Q: The target is a SAM-dependent methyltransferase from Prochlorococcus. How does this 64-residue minibinder sit on it?

Target: MLEIASGSGEHAVFFQTIFNHITWQTSDPHKTNRNSILSWIISEGLTSRMKEPLDIDVNIVPWQVSNYLSSRIRAIVCINMIHVTEWSSTLSLFNEALNHLKKGDPLIIYGPFKRNGRYTSISNENFDKSLKIIDSNWGLRDLDLINKLAIDLGYNNLNIIDMPANNFLAVYRKNL

Starting design: MDDDIVIDIFLFLLAYERVREAMKENGDDDDDDDDTLLKAIKKKVKKYQKEEKKKMKKFYKKDR

The predicted pose of the binder on its target:
Amino acid sequence: MLEIASGSGEHAVFFQTIFNHITWQTSDPHKTNRNSILSWIISEGLTSRMKEPLDIDVNIVPWQVSNYLSSRIRAIVCINMIHVTEWSSTLSLFNEALNHLKKGDPLIIYGPFKRNGRYTSISNENFDKSLKIIDSNWGLRDLDLINKLAIDLGYNNLNIIDMPANNFLAVYRKNL
Amino acid sequence: MDDDIVIDIFLFLLAYERVREAMKENGDDDDDDDDTLLKAIKKKVKKYQKEEKKKMKKFYKKDR
Repeated sequence: MLEIASGSGEHAVFFQTIFNHITWQTSDPHKTNRNSILSWIISEGLTSRMKEPLDIDVNIVPWQVSNYLSSRIRAIVCINMIHVTEWSSTLSLFNEALNHLKKGDPLIIYGPFKRNGRYTSISNENFDKSLKIIDSNWGLRDLDLINKLAIDLGYNNLNIIDMPANNFLAVYRKNL
Repeated sequence: MDDDIVIDIFLFLLAYERVREAMKENGDDDDDDDDTLLKAIKKKVKKYQKEEKKKMKKFYKKDR
């Protein structure tokens, strides 16, 4: 599976240690983050099982993925990226993912979101305000608007799961 | 591989967030050994595989 915006890489490396039957391919546009990911891979003894992180910026399309990797992708996952980017990054994620997913394969997103234009907690409302102070284009996105985008682009089987800390796991499958 | 990858990611993120939340409440979330953190996450994943996997499969069917 391919991860977009892997950040530090701690979660990806821990997942790969726990689940041996799945290969987690990391990526991040920032060299500092790619160095962190690589350090985690080395420190956890995974250099024979995990490839080095890819230099992927969600907005720079097409994503530079080898034909070999593209043919083997069974899922795309994006954790905590959407709220720390402009809205166009979400559009690029959903659009370009369709070029790499096979029919029925999931795009999976995780993080804080709004629902039907409303915050689901005071902590998420305060977090959104803090993000907008850092960058006026950042902020919590409305998951129900993302769901409509996903349908229009060619996704189905939308599943939204409440997660701890007022987060959501959302699953979108490429149309058959 | 049916829906197992989605279920595995769900179980992992659930365990990861619960362990990280518990460490934050103890006030020293950056002092823990990476081995201790990973072992705690692994233990919760195993527990959740028994408890939460059935709930996830039921939920997943309803939204089709």

A: Its first helix lays Ile5, Val6, Ile9, Phe10, Phe12 and Leu13 across a largely hydrophobic surface of target strands and helix. Its second helix covers target Phe14 and Ile18. Nothing here is measured: structures and binding effects alike are a model's predictions.

Q: What happens with the binder changes Asp8Gly, Val45Ala and Tyr60Phe?

A: Binding is far less likely, by the model, which cannot place this candidate reliably. Asp8 originally hydrogen-bonds to target His21, and Val45 meets target Ile18 and Phe19. Glycine may loosen the first helix while alanine reduces hydrophobic cover.

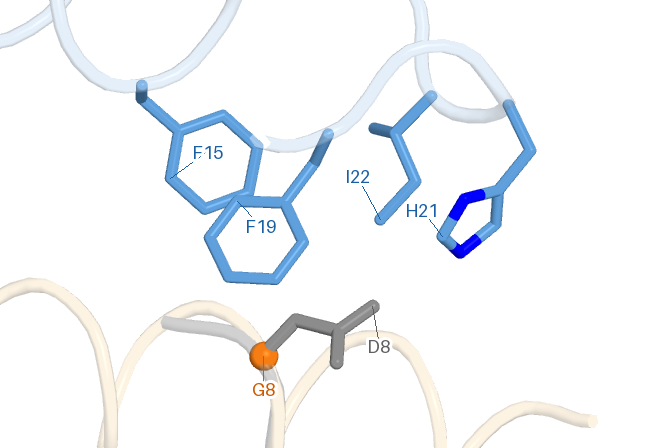
Asp8Gly near target Phe15, Phe19 and His21, with the old side chain gray, the new orange and target residues blue. Dashes in these pictures mark polar contacts in a single prediction; the discussion ignores those that don't recur across predictions.

Q: And Ile5Met, Leu13Trp and Ile41Leu?

A: A much weaker binder is expected, with no dependable placement. Ile5 normally meets target Ile22, Leu13 target Tyr110, and Ile41 target Phe14. Tryptophan might crowd its site, though any of the three could be responsible.

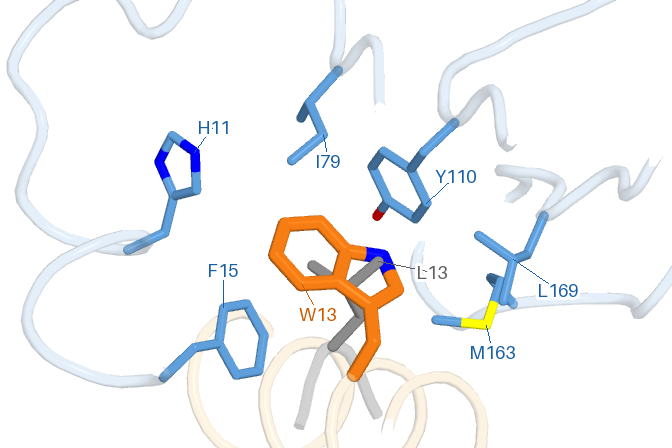
Leu13Trp near target His11, Ile79 and Tyr110.

Q: What about Val6Thr, Phe10Tyr and Leu13Phe?

A: Predicted binding is about the same, so the starting design stays. Thr6 trades contact with target Pro106 for a hydrogen bond to target Arg173, and Tyr10 keeps the old ring's neighbors. The larger Phe13 also reaches target His11 and Ile79, without net benefit.

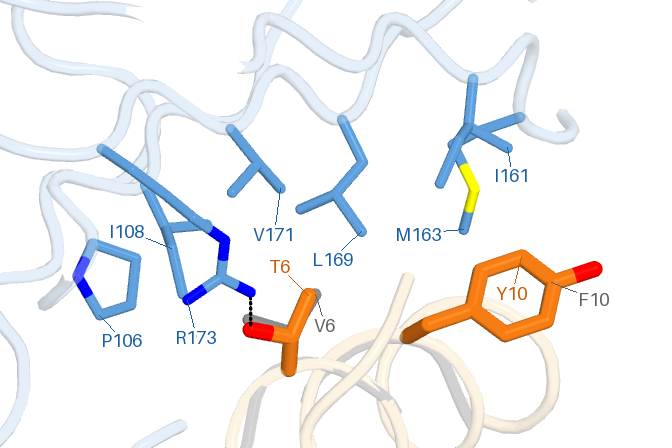
Val6Thr and Phe10Tyr near target Ile161, Val171 and Arg173.

Q: How do Ile5Glu, Glu17Lys and Phe59Gln fare?

A: This candidate is expected to be a weaker binder, and it shifts on the target. Glu5 gives up hydrophobic contacts with target Met1, Ile22 and Ala75, while Lys17 loses the hydrogen bond to target Tyr110. Either loss could matter.

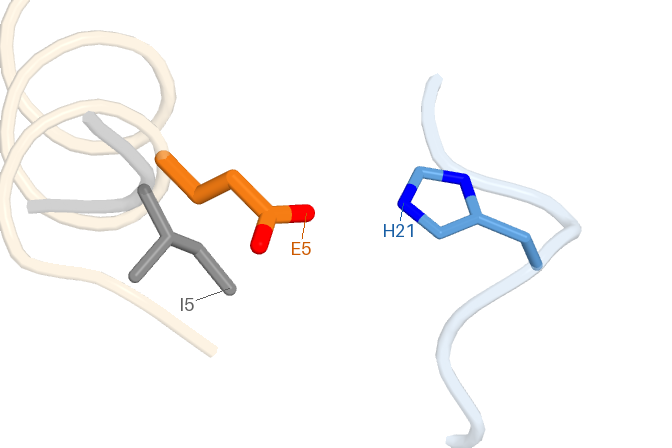
Ile5Glu near target His21, with the old binder laid onto the new pose.

Q: What follows from Phe12Ser, Arg18Leu and Leu38Met?

A: The model finds binding far less likely and the placement uncertain. Phe12 ordinarily nestles among target His11, Phe14, Phe15 and Ile18, a space that small, polar serine probably cannot fill. Arg18 and Leu38 also touch the target, so their replacements may contribute.

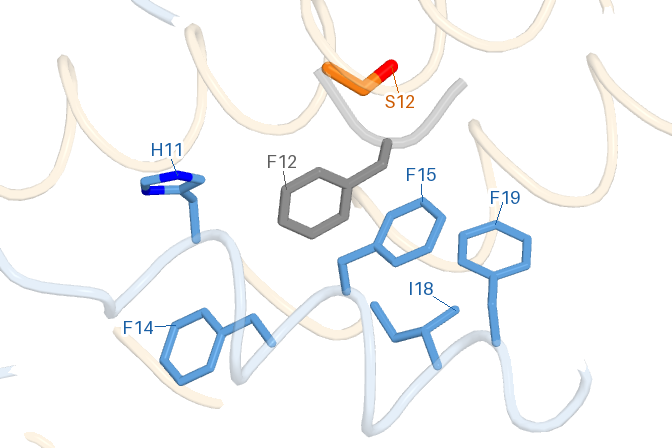
Phe12Ser laid onto the earlier pose, near target Phe14, Phe15 and Ile18.

Q: And Phe12Leu, Glu17Asp and Leu37Gly?

A: Expect a much weaker binder, with no trustworthy pose. The shorter Asp17 may not reach target Tyr110, and Gly37 removes a side chain from target Phe14 while possibly destabilizing its own helix. Leu12's part cannot be separated out.

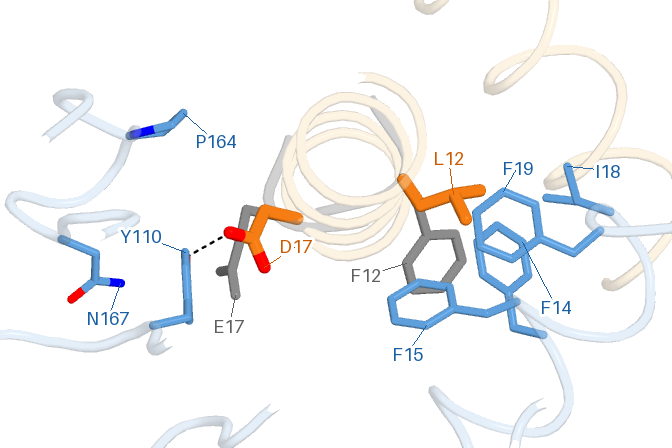
Phe12Leu and Glu17Asp near target Phe15, Tyr110 and Pro164.

Q: What do Ile9Val, Met56Ile and Asp63Asn do?

A: They leave binding about as likely, by the model, and are not kept. Val9 retains target Met1 and Phe15 and adds Ile108, suggesting a smaller branched residue fits. Positions 56 and 63 make no lasting contact before or after.

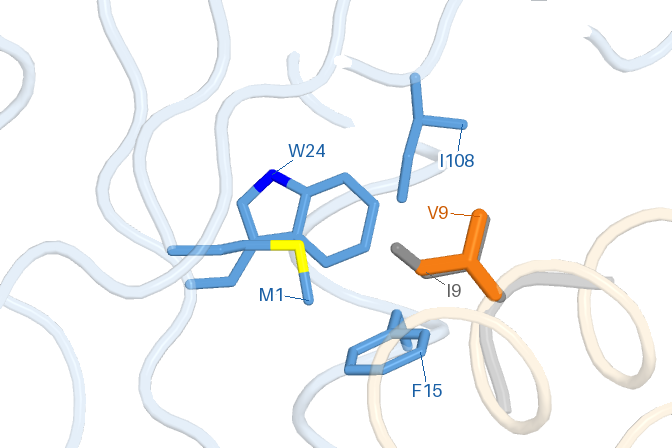
Ile9Val near target Met1, Phe15 and Ile108.

Q: How about Phe12Tyr, Leu14Lys and Leu37Phe?

A: This is expected to be a stronger binder and becomes the running best. Tyr12 keeps the ring's contacts and adds a hydrogen bond to target His11, a plausible but unisolated source of the gain. Lys14 still meets target Pro164, and Phe37 target Phe14, although binder Arg20 loses its salt bridge to target Glu10.

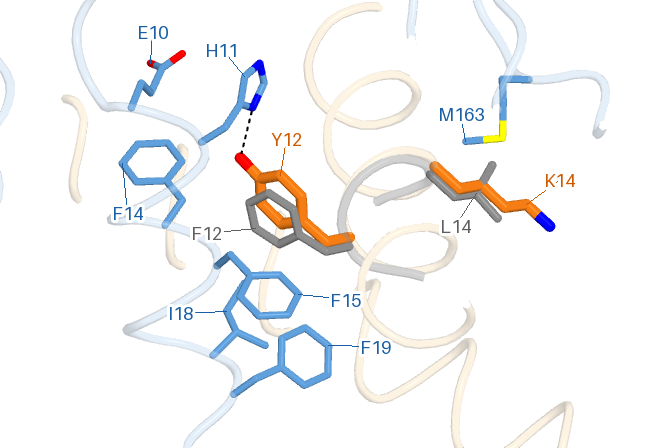
Phe12Tyr and Leu14Lys near target His11, Phe14 and Met163.

Q: What comes of Ile9Leu, Tyr12Leu and Glu21Asp?

A: By the model, binding is far less likely than for the running best, and no reliable pose emerges. Leu12 cannot keep the hydrogen bond to target His11, and Leu9's different branching may fit poorly beside target Met1 and Phe15. The cause remains unresolved.

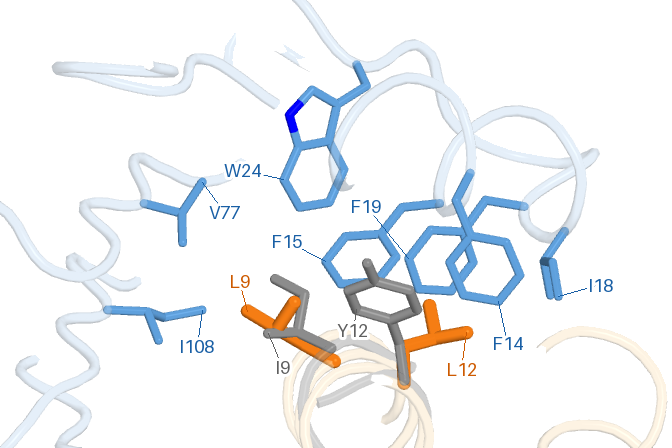
Tyr12Leu and Ile9Leu near target Phe15, Ile18 and Ile108.

Q: And Ile9Val, Glu21Ile and Tyr60Leu?

A: A much stronger binder is expected, and all three carry forward into the running best. Ile21 rests against target Ala165, which glutamate only grazes, Leu60 reaches target Asn159, and Val9 exchanges target Phe15 for Ile108. Since Val9 also appears in a neutral candidate, the new nonpolar contacts at 21 and 60 seem likelier contributors.

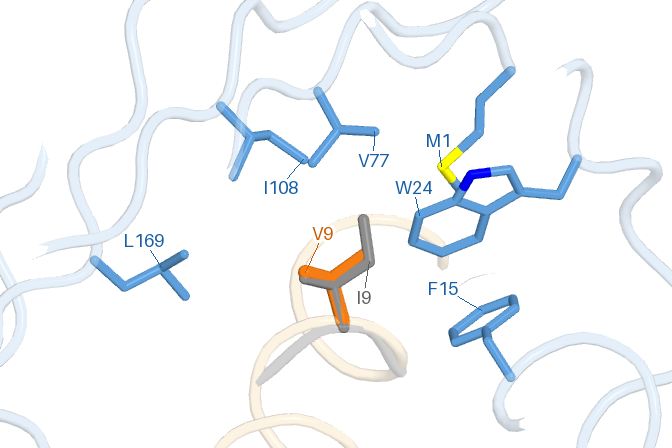
Ile9Val near target Met1, Phe15 and Ile108.

Q: What about Asp8Ala, Lys39Ala and Asp63Asn?

A: Predicted binding holds level, and the running best stands. Ala8 stays against target Phe15 and Phe19 without the hydrogen bond to His21, which therefore looks dispensable. Position 39 makes no stable contact, and 63 only brushes the target.

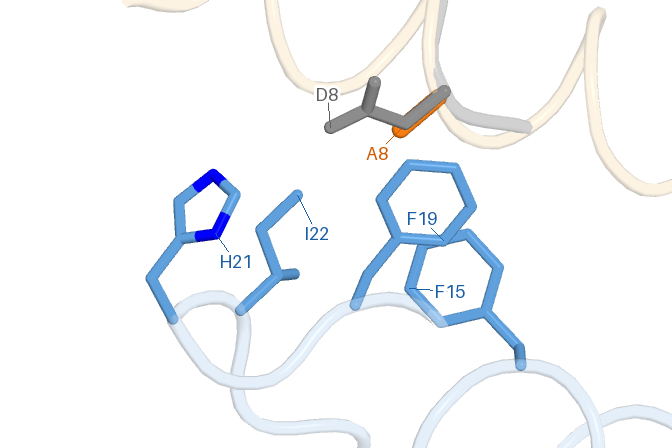
Asp8Ala near target Phe15, Phe19 and His21.

Q: How do Val6Ala, Tyr16Phe and Arg64Gln compare?

A: The model makes this candidate far less likely to bind. Phe16 keeps its neighbors but lacks the hydroxyl that bonds to target Glu10, and the smaller Ala6 loses target Pro106. Both seem costlier than losing Arg64's faint touch on target Asn157.

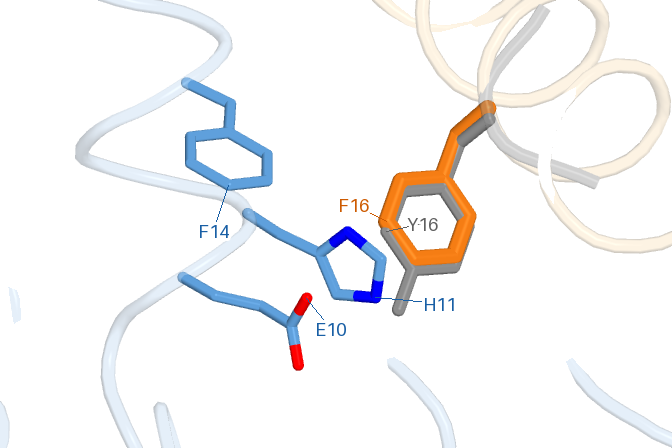
Tyr16Phe near target Glu10, His11 and Phe14.

Q: And Asp8Ala with Asp30Gly and Asp63Asn?

A: An equally strong binder is expected, roughly, so nothing is adopted. Ala8 again keeps target Phe15 and Phe19 while dropping the His21 bond. Position 30 lies in a loop without persistent target contact.

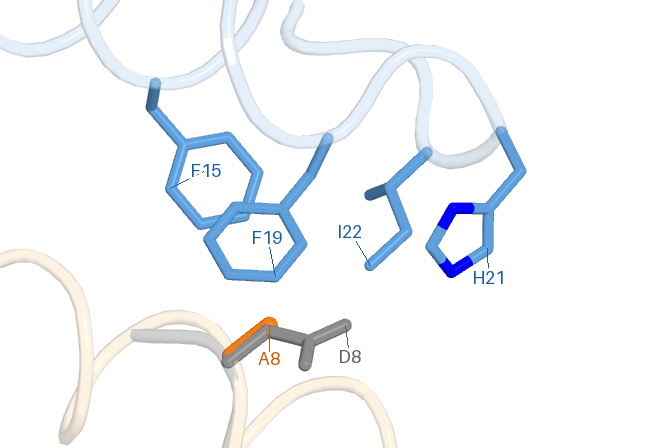
Asp8Ala beside target Phe15, Phe19 and His21.

Q: What happens with Phe10Trp, Tyr12Leu and Lys42Glu?

A: Binding is about as likely, by the model, and the running best remains. Trp10 loses target Ile161, and Glu42 target Thr17. Leu12 gives up target His11 and Phe14 but meets Phe15, Ile18 and Phe19. Leucine can evidently serve here, so the earlier Leu12 setbacks may reflect companion changes or the different background.

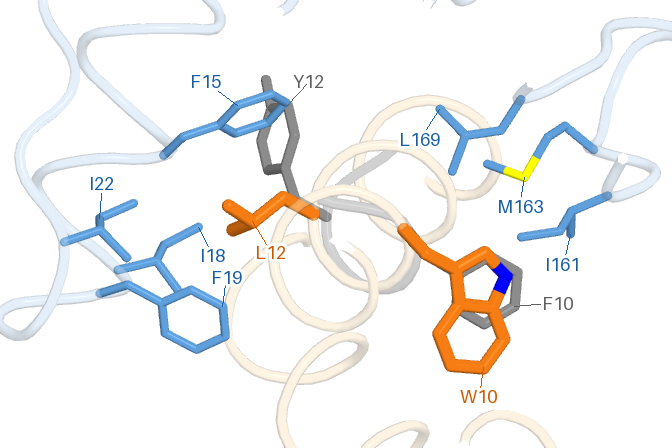
Tyr12Leu and Phe10Trp near target Phe15, Phe19 and Met163.

Q: What of Met1Gln, Asp8Pro and Phe10Tyr?

A: A far weaker binder is expected. Pro8 still touches target Phe15 and Phe19, but proline lacks a backbone hydrogen-bond donor and may strain the helix. Target Arg173 also loses binder Met1, and its salt bridge moves from binder Asp3 to Asp2. Tyr10 preserves the ring's contacts.

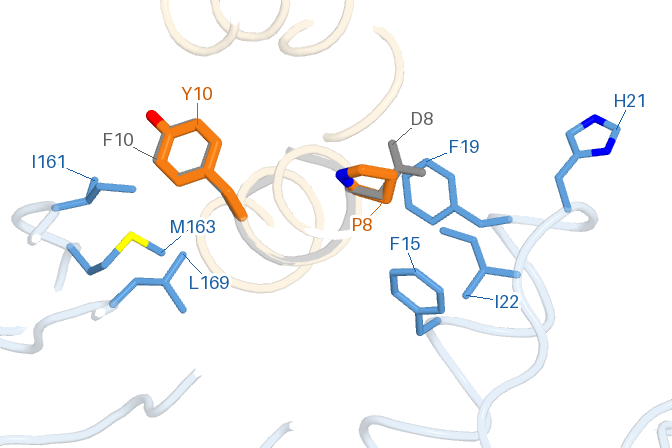
Asp8Pro and Phe10Tyr near target Phe15, Phe19 and Met163.

Q: And Asp2Glu, Val6Ile and Asp8Met?

A: These make binding less likely, by the model. Glu2 trades a backbone hydrogen bond to target Arg173 for a salt bridge with target Arg74, but approaches target Asp105, which may repel it. Ile6 keeps valine's partners, and Met8 stays against target Phe15 and Phe19.

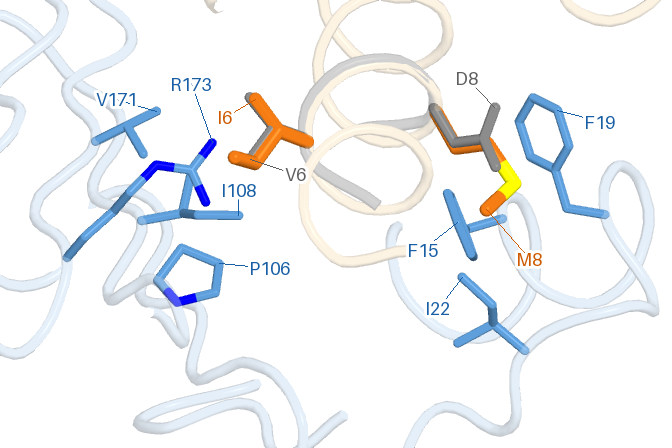
Val6Ile and Asp8Met near target Phe19, Pro106 and Val171.

Q: How about Met1Ser, Phe10Tyr and Leu11Phe?

A: Expected binding is essentially unchanged, and none is kept. Ser1 loses target Arg173, Tyr10 retains target Ile161, Met163 and Leu169, and Phe11 finds no lasting partner. This tolerance points toward proline as the problem in the Asp8Pro candidate.

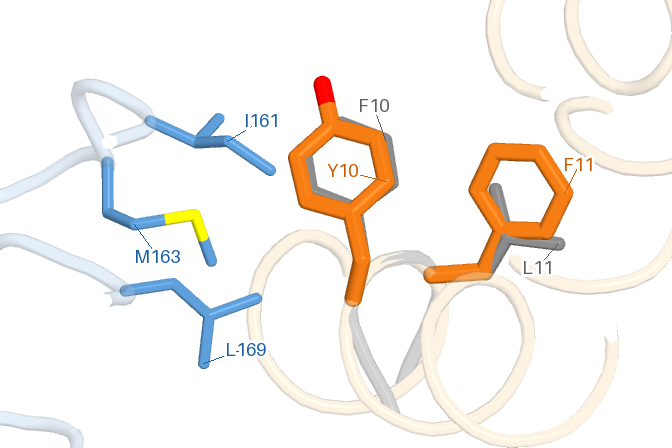
Phe10Tyr and Leu11Phe near target Ile161, Met163 and Leu169.

Q: Which design is best overall?

A: The one carrying Ile9Val, Phe12Tyr, Leu14Lys, Glu21Ile, Leu37Phe and Tyr60Leu, expected to be a much stronger binder than the start.

Final design: MDDDIVIDVFLYLKAYERVRIAMKENGDDDDDDDDTFLKAIKKKVKKYQKEEKKKMKKFLKKDR

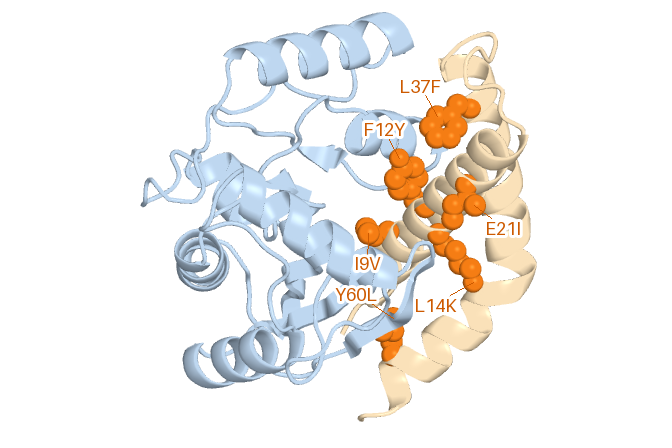
The final complex, with the target pale blue, the binder pale orange and changed side chains as orange spheres.

Q: What does this target want from a binder?

A: The predictions favor a hydrophobic first-helix face: branched side chains at 5, 6 and 9, an aromatic at 10, and leucine or phenylalanine at 13. Tyr12, Tyr16 and Glu17 add hydrogen bonds to target His11, Glu10 and Tyr110 respectively, though leucine can serve at 12. They also favor nonpolar residues at 21 and 60, and at 37, 38, 41 and 45 around target Phe14 and Ile18.

They disfavor candidates with glycine or proline at helical contact sites, a charge at 5, serine at 12, tryptophan at 13, or lost hydrogen bonds at 16 and 17. Because the changes come in groups, each single-position preference remains an inference.